An arginine on a strand of the target, a DUF2004 domain-containing protein from Paenibacillus, stood out at a site made mostly of strands, with aromatic and small polar side chains. The starting design was a helical minibinder of 65 residues. All structures and effects on binding here were computed rather than measured, and may be mistaken.

Target sequence: MIAIEDFTRYGNCFFTFIYILGNIQYRSGVMFKTACSDEDFKKTFPMIQNTLLWLEQNIESINMLVENNLPPQADLTVFKEQQVVSFSLIINENHDPPEIHLAYGGDGVYLTATIIDKQLDFVGLNEYS

Starting binder: MSEREEEKNVLGKLLFLMNQLLDAKESAEKDEEKIAKLKKEIKETFSKNKDKFPWMKNVIEVLLN

Predicted structure:
């Protein structure tokens, strides 16, 4: 189980950690859209834990949704059976449920997927520089 | 692509690059060329989009220093 001590703060609104999803280790982050005190982070932590549990329980379904909603430019053969290579949570100033931002690796390109309110909101194609 | 979709794509890119930078910085065998390249790409991407993500300015500055 992820603990508050597993997070490292960078600046006023970003906390990074290593998370194991499935049997794969991921660099992950939690970004607040406003400055976040240590007290605010501690109060928000149960919501972060619940979001990570939901993600763990639903990652296979999410991957299928992403595969079925690839942008027109994406090569299906490159991204079929793709695996998450990192993710981040975004927490709004209202502390609504976190937005989930997944990244899926490919050769020379990668996908990002946005999950809002437990639904796939957007899939984008980006390139390695 | 709509302006909303472009904003989401850029945010996803920035978040991914930040995680990659942290992995590179925390690696036992630091690849300084990779670190420098990631910092440059984050800086360029954020600079082109700073009006869309003013709330990220502090963390970007911390990570790039």
């Amino acid at each position: 189980m992820i603990a508050i001590e597993d997070f490292t703060r960078y600046g006023n609104c970003f906390f990074t950690f290593i998370y194991i999803l499935g049997n794969i280790q991921y660099r992950s982050g939690v970004m607040f859209k406003t400055a976040c005190s240590d007290e605010d982070f501690k109060k928000t932590f149960p919501m972060i834990q619940n979001t990570l549990l939901w993600l763990e329980q639903n990652i296979e379904s999410i991957n299928m949704l992403v595969e079925n909603n690839l942008p027109p430019q994406a090569d299906l053969t490159v991204f079929k059976e793709q695996q998450v290579v990192s993710f981040s949570l975004i927490i709004n100033e209202n502390h609504d449920p976190p937005e989930i931002h997944l990244a899926y690796g490919g050769d020379g390109v990668y996908l990002t997927a946005t999950i809002i309110d437990k639904q796939l909101d957007f899939v984008g194609l980006n390139e390695y520089s | 692509m709509s302006e909303r979709e472009e904003e989401k794509n850029v945010l996803g890119k920035l978040l991914f690059l930040m995680n990659q930078l942290l992995d590179a910085k925390e690696s036992a065998e630091k690849d300084e060329e990779k670190i420098a390249k990631l910092k440059k790409e984050i800086k360029e991407t954020f600079s082109k989009n700073k009006d869309k993500f003013p709330w990220m300015k502090n963390v970007i500055e911390v990570l790039l220093n």

## Variant 1

The binder edits were K8W, N9H, E41N and V59L. In helix 1, K8 had formed a salt bridge with target D121, and N9 had hydrogen-bonded to target L125 and N126. E41 in helix 2 had bonded to target S129, and V59 in helix 3 had rested on target Y10, C13, F14 and M31.

This variant was predicted to lose much affinity. W8 spread over target H101, T114 and I116, but H9 kept only target F122 and N41 had no steady partner. The new packing perhaps failed to repay the lost polar bonds.

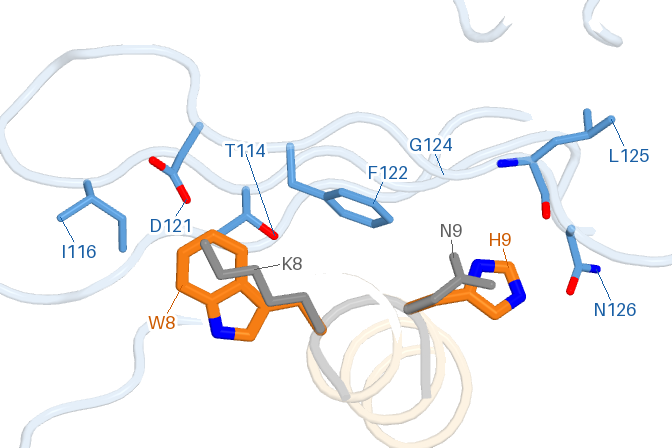
N9H and K8W near target D121, F122 and N126, with old side chains gray, new ones orange and target residues blue. In every panel, a dashed line is a polar contact in that particular model; only those that persist from model to model count as bonds in the text.

## Variant 2

G12H, K13T, L15N and N58Q came together. Binder G12 had grazed target T112, K13 had touched target N126, L15 had nestled against target S88, I90 and H101, and N58 had bonded to the target N12 backbone.

The binder was predicted to bind far more weakly than the best design so far. H12 reached target H101, T13 bonded to target Y110 and Q58 kept the backbone bond, but N15 retained only target S88. Losing leucine's nonpolar packing was a plausible, unisolated cause.

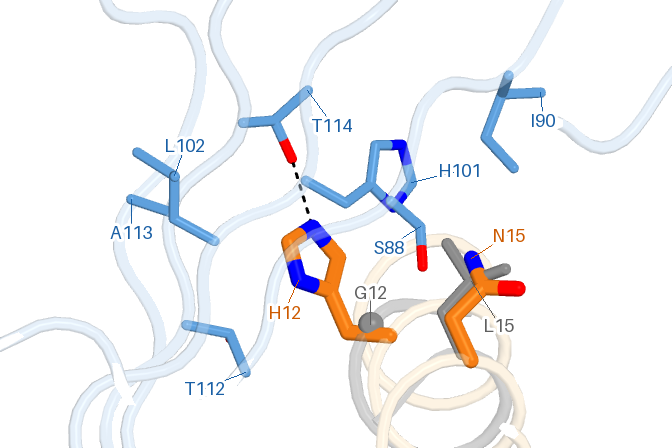
L15N and G12H near target S88, I90, H101 and T112.

## Variant 3

The edits were M18L, E26N, E41I and L63Y. Binder M18 had lain against target F14 and M31, E26 had paired with target R27, E41 had bonded to target S129, and L63 had touched target Y10.

Together they likely left predicted complex formation unaffected. L18 lost target M31, and N26 and I41 made only packing contacts, while Y63 added target G11 and a backbone hydrogen bond to target Y10. Gains and losses may have cancelled.

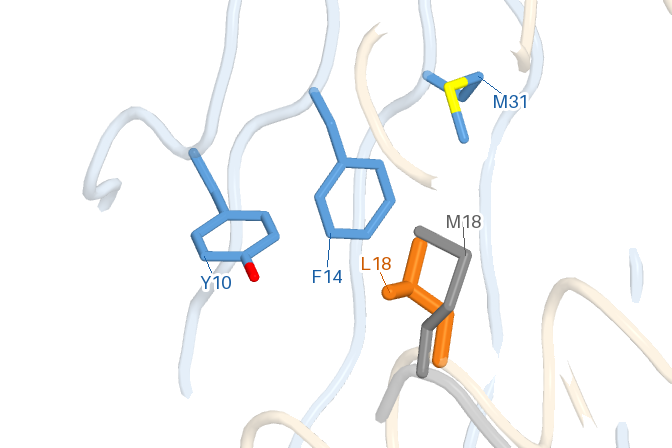
M18L near target Y10, F14 and M31.

## Variant 4

This variant carried E5V, K13E, L22D and E41T. Binder E5, K13 and E41 had met target F122, N126 and S129 respectively. L22, in helix 1, had covered target Y10, F14, T16 and R27.

Its predicted affinity fell sharply. V5 stayed on target F122, and E13 bonded to target S129 as T41 drew away. D22 traded its packing for a salt bridge with target R27, which binder E26 lost. A carboxylate probably suited this partly aromatic patch poorly, though the other edits could have contributed.

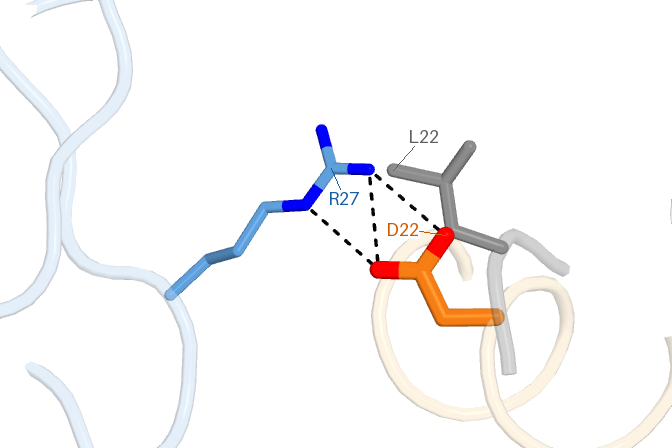
L22D beside target R27, with the old binder laid onto the new pose.

## Variant 5

K8I, F16T, N19D and W55V were combined. Binder K8 had paired with target D121, and F16 had leaned on target A103, Y110 and Y128. N19 had bonded to target S88 and the F87 backbone, and W55 in helix 3 had covered target M31, K33 and I90.

Modelled binding was weaker than for the best design so far. I8 touched target T114, and D19 bonded to target S86 instead. T16 lost the target tyrosines, and V55 lost target M31 and I90. Shrinking both aromatics may have left too little surface covered.

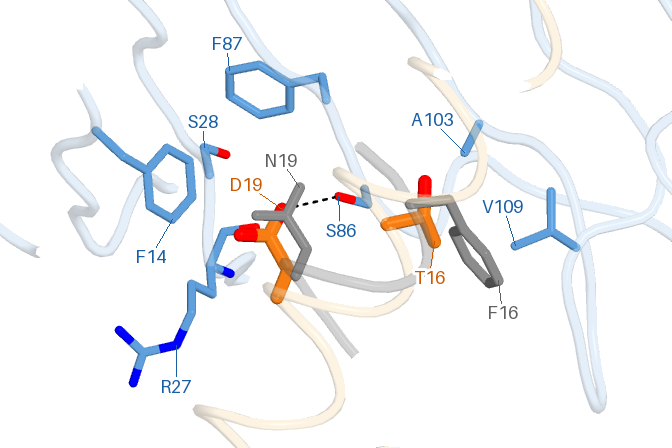
N19D and F16T near target R27, S28, S86 and A103.

## Variant 6

V59P replaced the binder's helix 3 valine, which had touched target Y10, C13, F14 and M31.

The edit likely made little difference to predicted complex formation. P59 kept target C13 and F14, while binder L15 picked up target M31. Proline's compact nonpolar ring apparently served about as well.

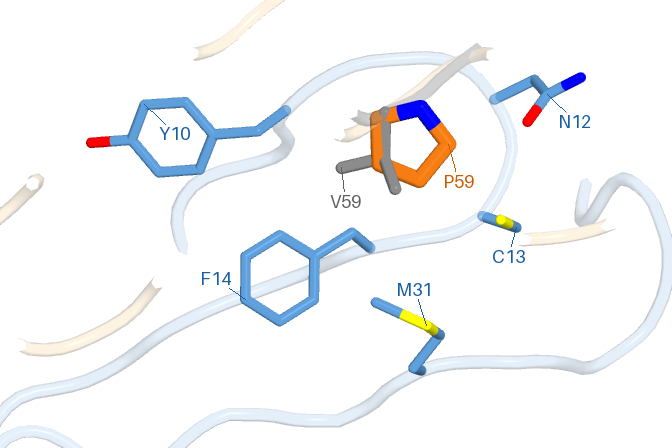
V59P near target Y10, C13, F14 and M31.

## Variant 7

N58D altered a helix 3 residue of the binder that had touched target N12 and hydrogen-bonded to its backbone.

The N58D variant was expected to keep its affinity. D58 preserved the bond to this target loop, presumably because aspartate offers a similarly placed oxygen.

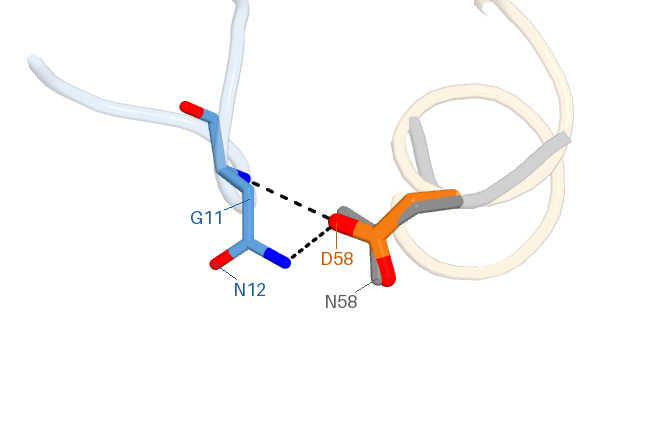
N58D beside target G11 and N12.

## Variant 8

F16H changed the helix 1 ring that had rested on target A103, Y110 and Y128.

This binder was computed to bind about as strongly as the best design so far. H16 still packed against target A103 and Y110, and hydrogen-bonded to target S86 and Y128. The patch, rich in hydroxyls, seemed to accept a polar ring too.

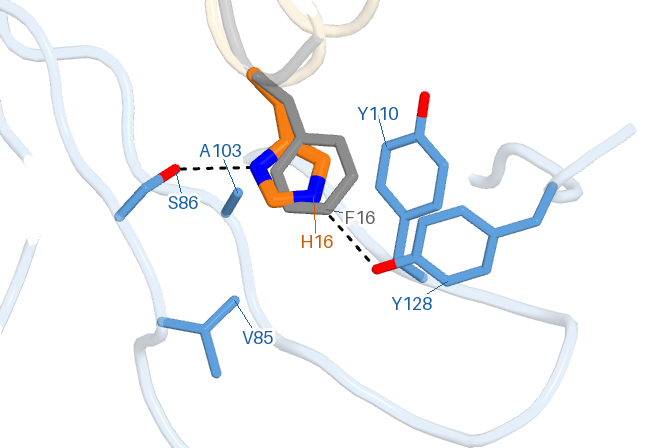
F16H among target S86, A103, Y110 and Y128.

## Variant 9

K8I was tried alone, removing the binder lysine that had paired with target D121 and touched target F122.

It likely left predicted complex formation unaffected. I8 lay against target T114 and F122. The salt bridge thus appeared dispensable, and K8I alone did not explain variant 5.

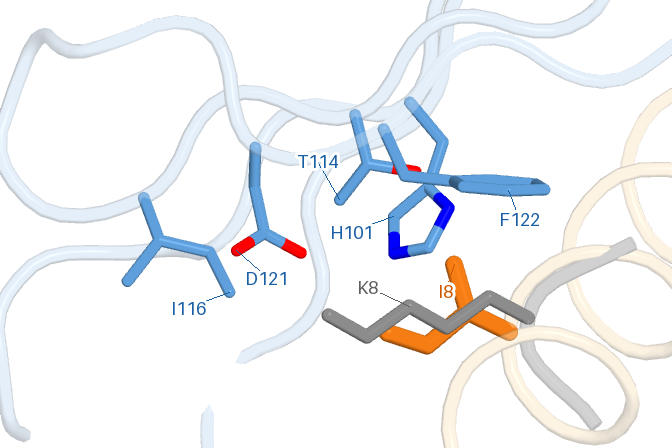
K8I near target T114, D121 and F122.

## Variant 10

The edits were K8N, N19S, E41N and L63T. Binder K8 had met target D121 and F122, N19 had bonded to target F87 and S88, E41 had bonded to target S129, and L63 had touched target Y10.

The variant was predicted to lose a great deal of affinity. N8 touched only target H101 and S19 only target R27, while N41 and T63 hardly reached the target. Binder M18 and L22 also lost packing, so the shorter polar side chains may have loosened the interface broadly.

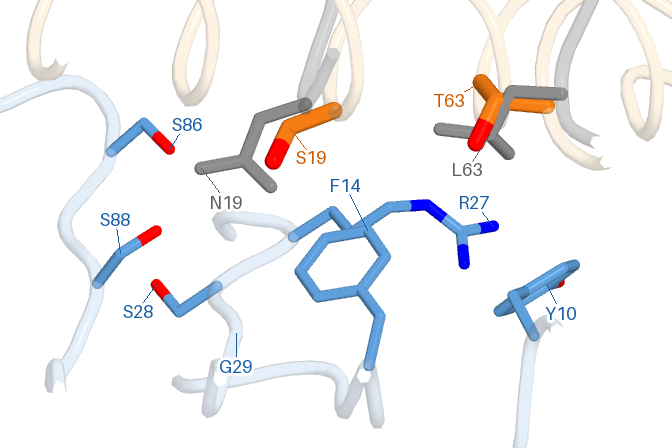
N19S and L63T near target Y10, F14, R27 and S88.

## Variant 11

D23Y replaced a helix 1 aspartate that had formed a salt bridge with target R27.

Predicted binding matched that of the best design so far. Y23 packed against the same arginine. Its ring may have made up for the lost charge pair, with binder E26 still providing an acidic partner.

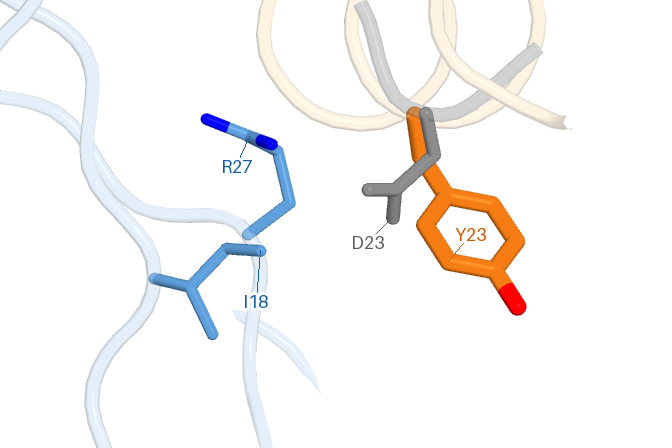
D23Y near target I18 and R27.

## Variant 12

L15Q changed the binder leucine seated against target S88, I90 and H101.

The edit likely disfavored complex formation in the model. Q15 kept target S88 and I90 but lost H101, and binder F16 slipped off target Y110 and Y128. As with variant 2, this suggested that an amide was a poor substitute for leucine on this strand surface.

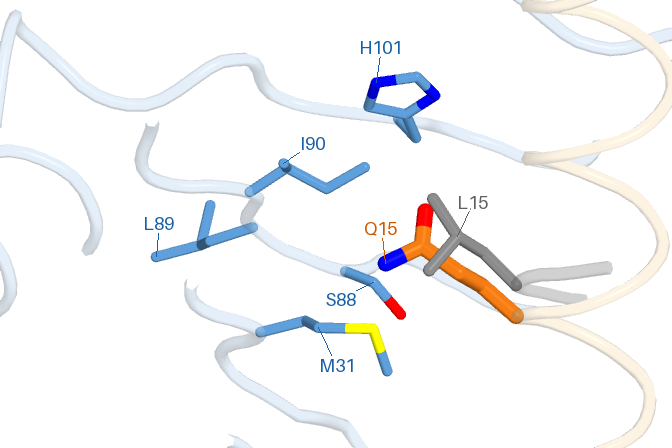
L15Q near target S88, I90 and H101.

## Variant 13

L11A, N19V, L22V and V59P came together. Binder L11 had touched target H101, and N19 had bonded to target F87 and S88. L22 and V59 had shared target Y10 and F14.

This variant was predicted to gain affinity, and became the best design so far, with all four edits carried forward. A11 only brushed the target, V19 lay on target R27 and S28, V22 on target Y10, T16 and R27, and P59 on target C13, F14 and M31. Binder K8 switched from target D121 to E99. Compact nonpolar side chains may have fitted the strands better, but no single edit could be credited, and V59P alone had been neutral.

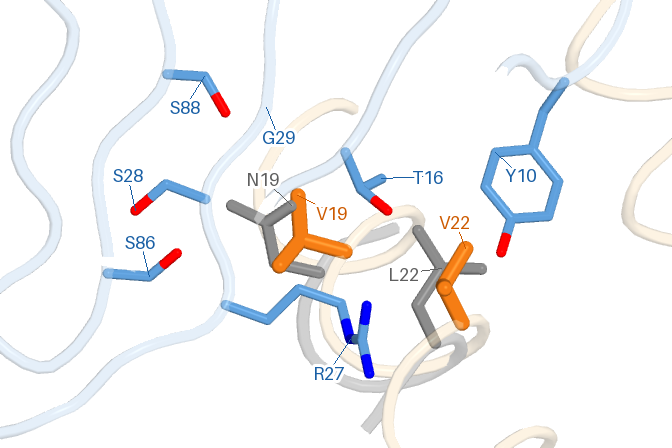
N19V and L22V near target Y10, T16, R27 and S28.

## Variant 14

W55Y changed the binder tryptophan lying on target M31, K33 and I90.

This binder was predicted to bind more strongly than the best design so far and replaced it, so Y55 was retained. The tyrosine kept target M31 and K33 but lost I90. Elsewhere, binder Q20 and E41 gained hydrogen bonds to target Y128 and S129. The smaller ring may have let the binder settle differently, as its own contacts did not explain the gain.

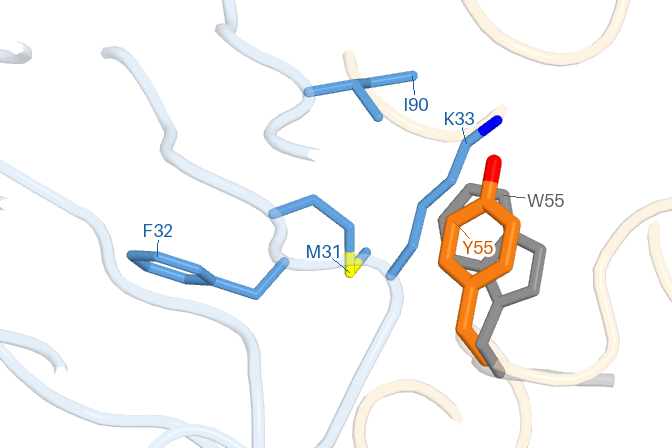
W55Y near target M31, K33 and I90.

## Variant 15

R4H replaced the arginine early in binder helix 1 that had formed a salt bridge with target D121.

It likely left predicted complex formation unchanged. H4 hydrogen-bonded to the same aspartate, suggesting that a polar partner sufficed.

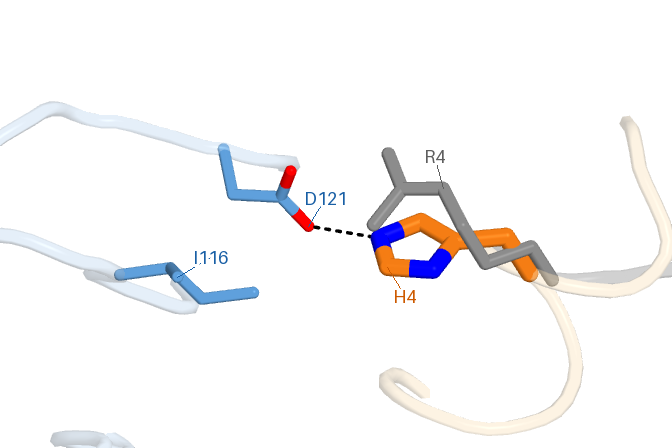
R4H near target I116 and D121.

## Variant 16

The edits were N9H, V19N, E26D and E41D. Binder N9 had bonded to target T112 and N126, V19 had lain on target R27 and S28, E26 had met target Y10 and R27, and E41 had bonded to target S129.

The variant was expected to keep its affinity. H9 bonded to target L125 and N126, and N19 to target S86 and S88, while D26 and D41 held target R27 and S129. These preserved or restored polar bonds probably explained the tolerance, and left valine's share in variant 13's gain uncertain.

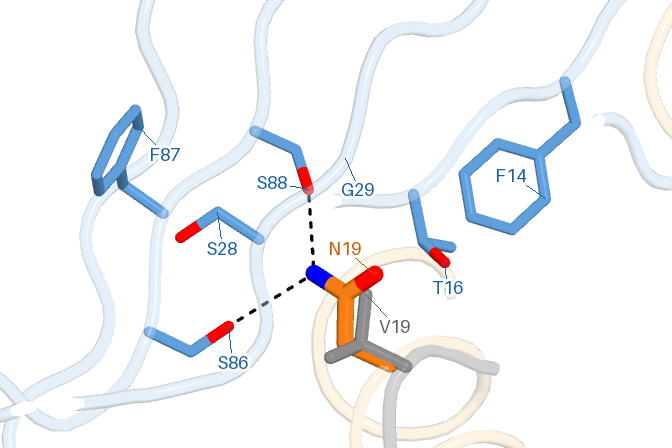
V19N near target S28, S86, F87 and S88.

## The overall best design

Variant 14 was the best overall, carrying L11A, N19V, L22V, W55Y and V59P. It was predicted to bind better than the starting design, with a confidently modelled interface.

Final binder: MSEREEEKNVAGKLLFLMVQLVDAKESAEKDEEKIAKLKKEIKETFSKNKDKFPYMKNPIEVLLN

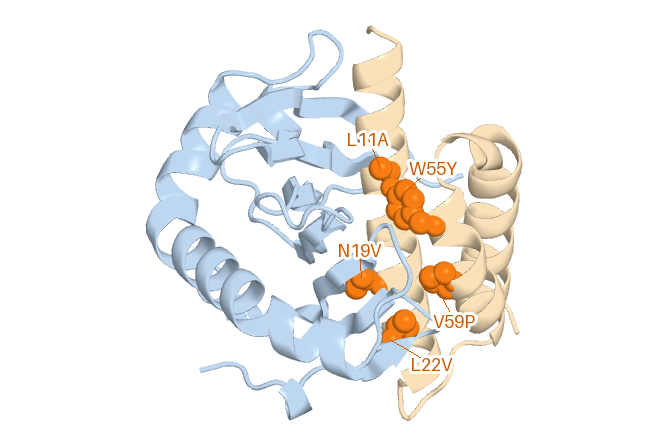
The whole final complex, with the target pale blue, the binder pale orange and side chains that differ from the start as orange spheres.

## What the target wanted

The predictions favored a largely nonpolar core along binder helix 1: leucine at 15 against target I90 and H101, a ring at 16 near target Y110, and valine or leucine at 22 beside target Y10 and T16. Position 19 accepted valine or asparagine. In helix 3, tyrosine beat tryptophan at 55, over target M31 and K33, and proline or valine suited 59, against target C13 and F14.

Polar contacts were more forgiving. The best design paired binder D23 and E26 with target R27, R4 with target D121, N9 with target N126 and E41 with target S129, but each position tolerated a substitution.

The clearest thing to avoid was a polar amide at binder position 15. Aspartate at 22, serine or aspartate at 19, and small side chains at 16 and 55 also accompanied weaker predicted binding, though only alongside other edits.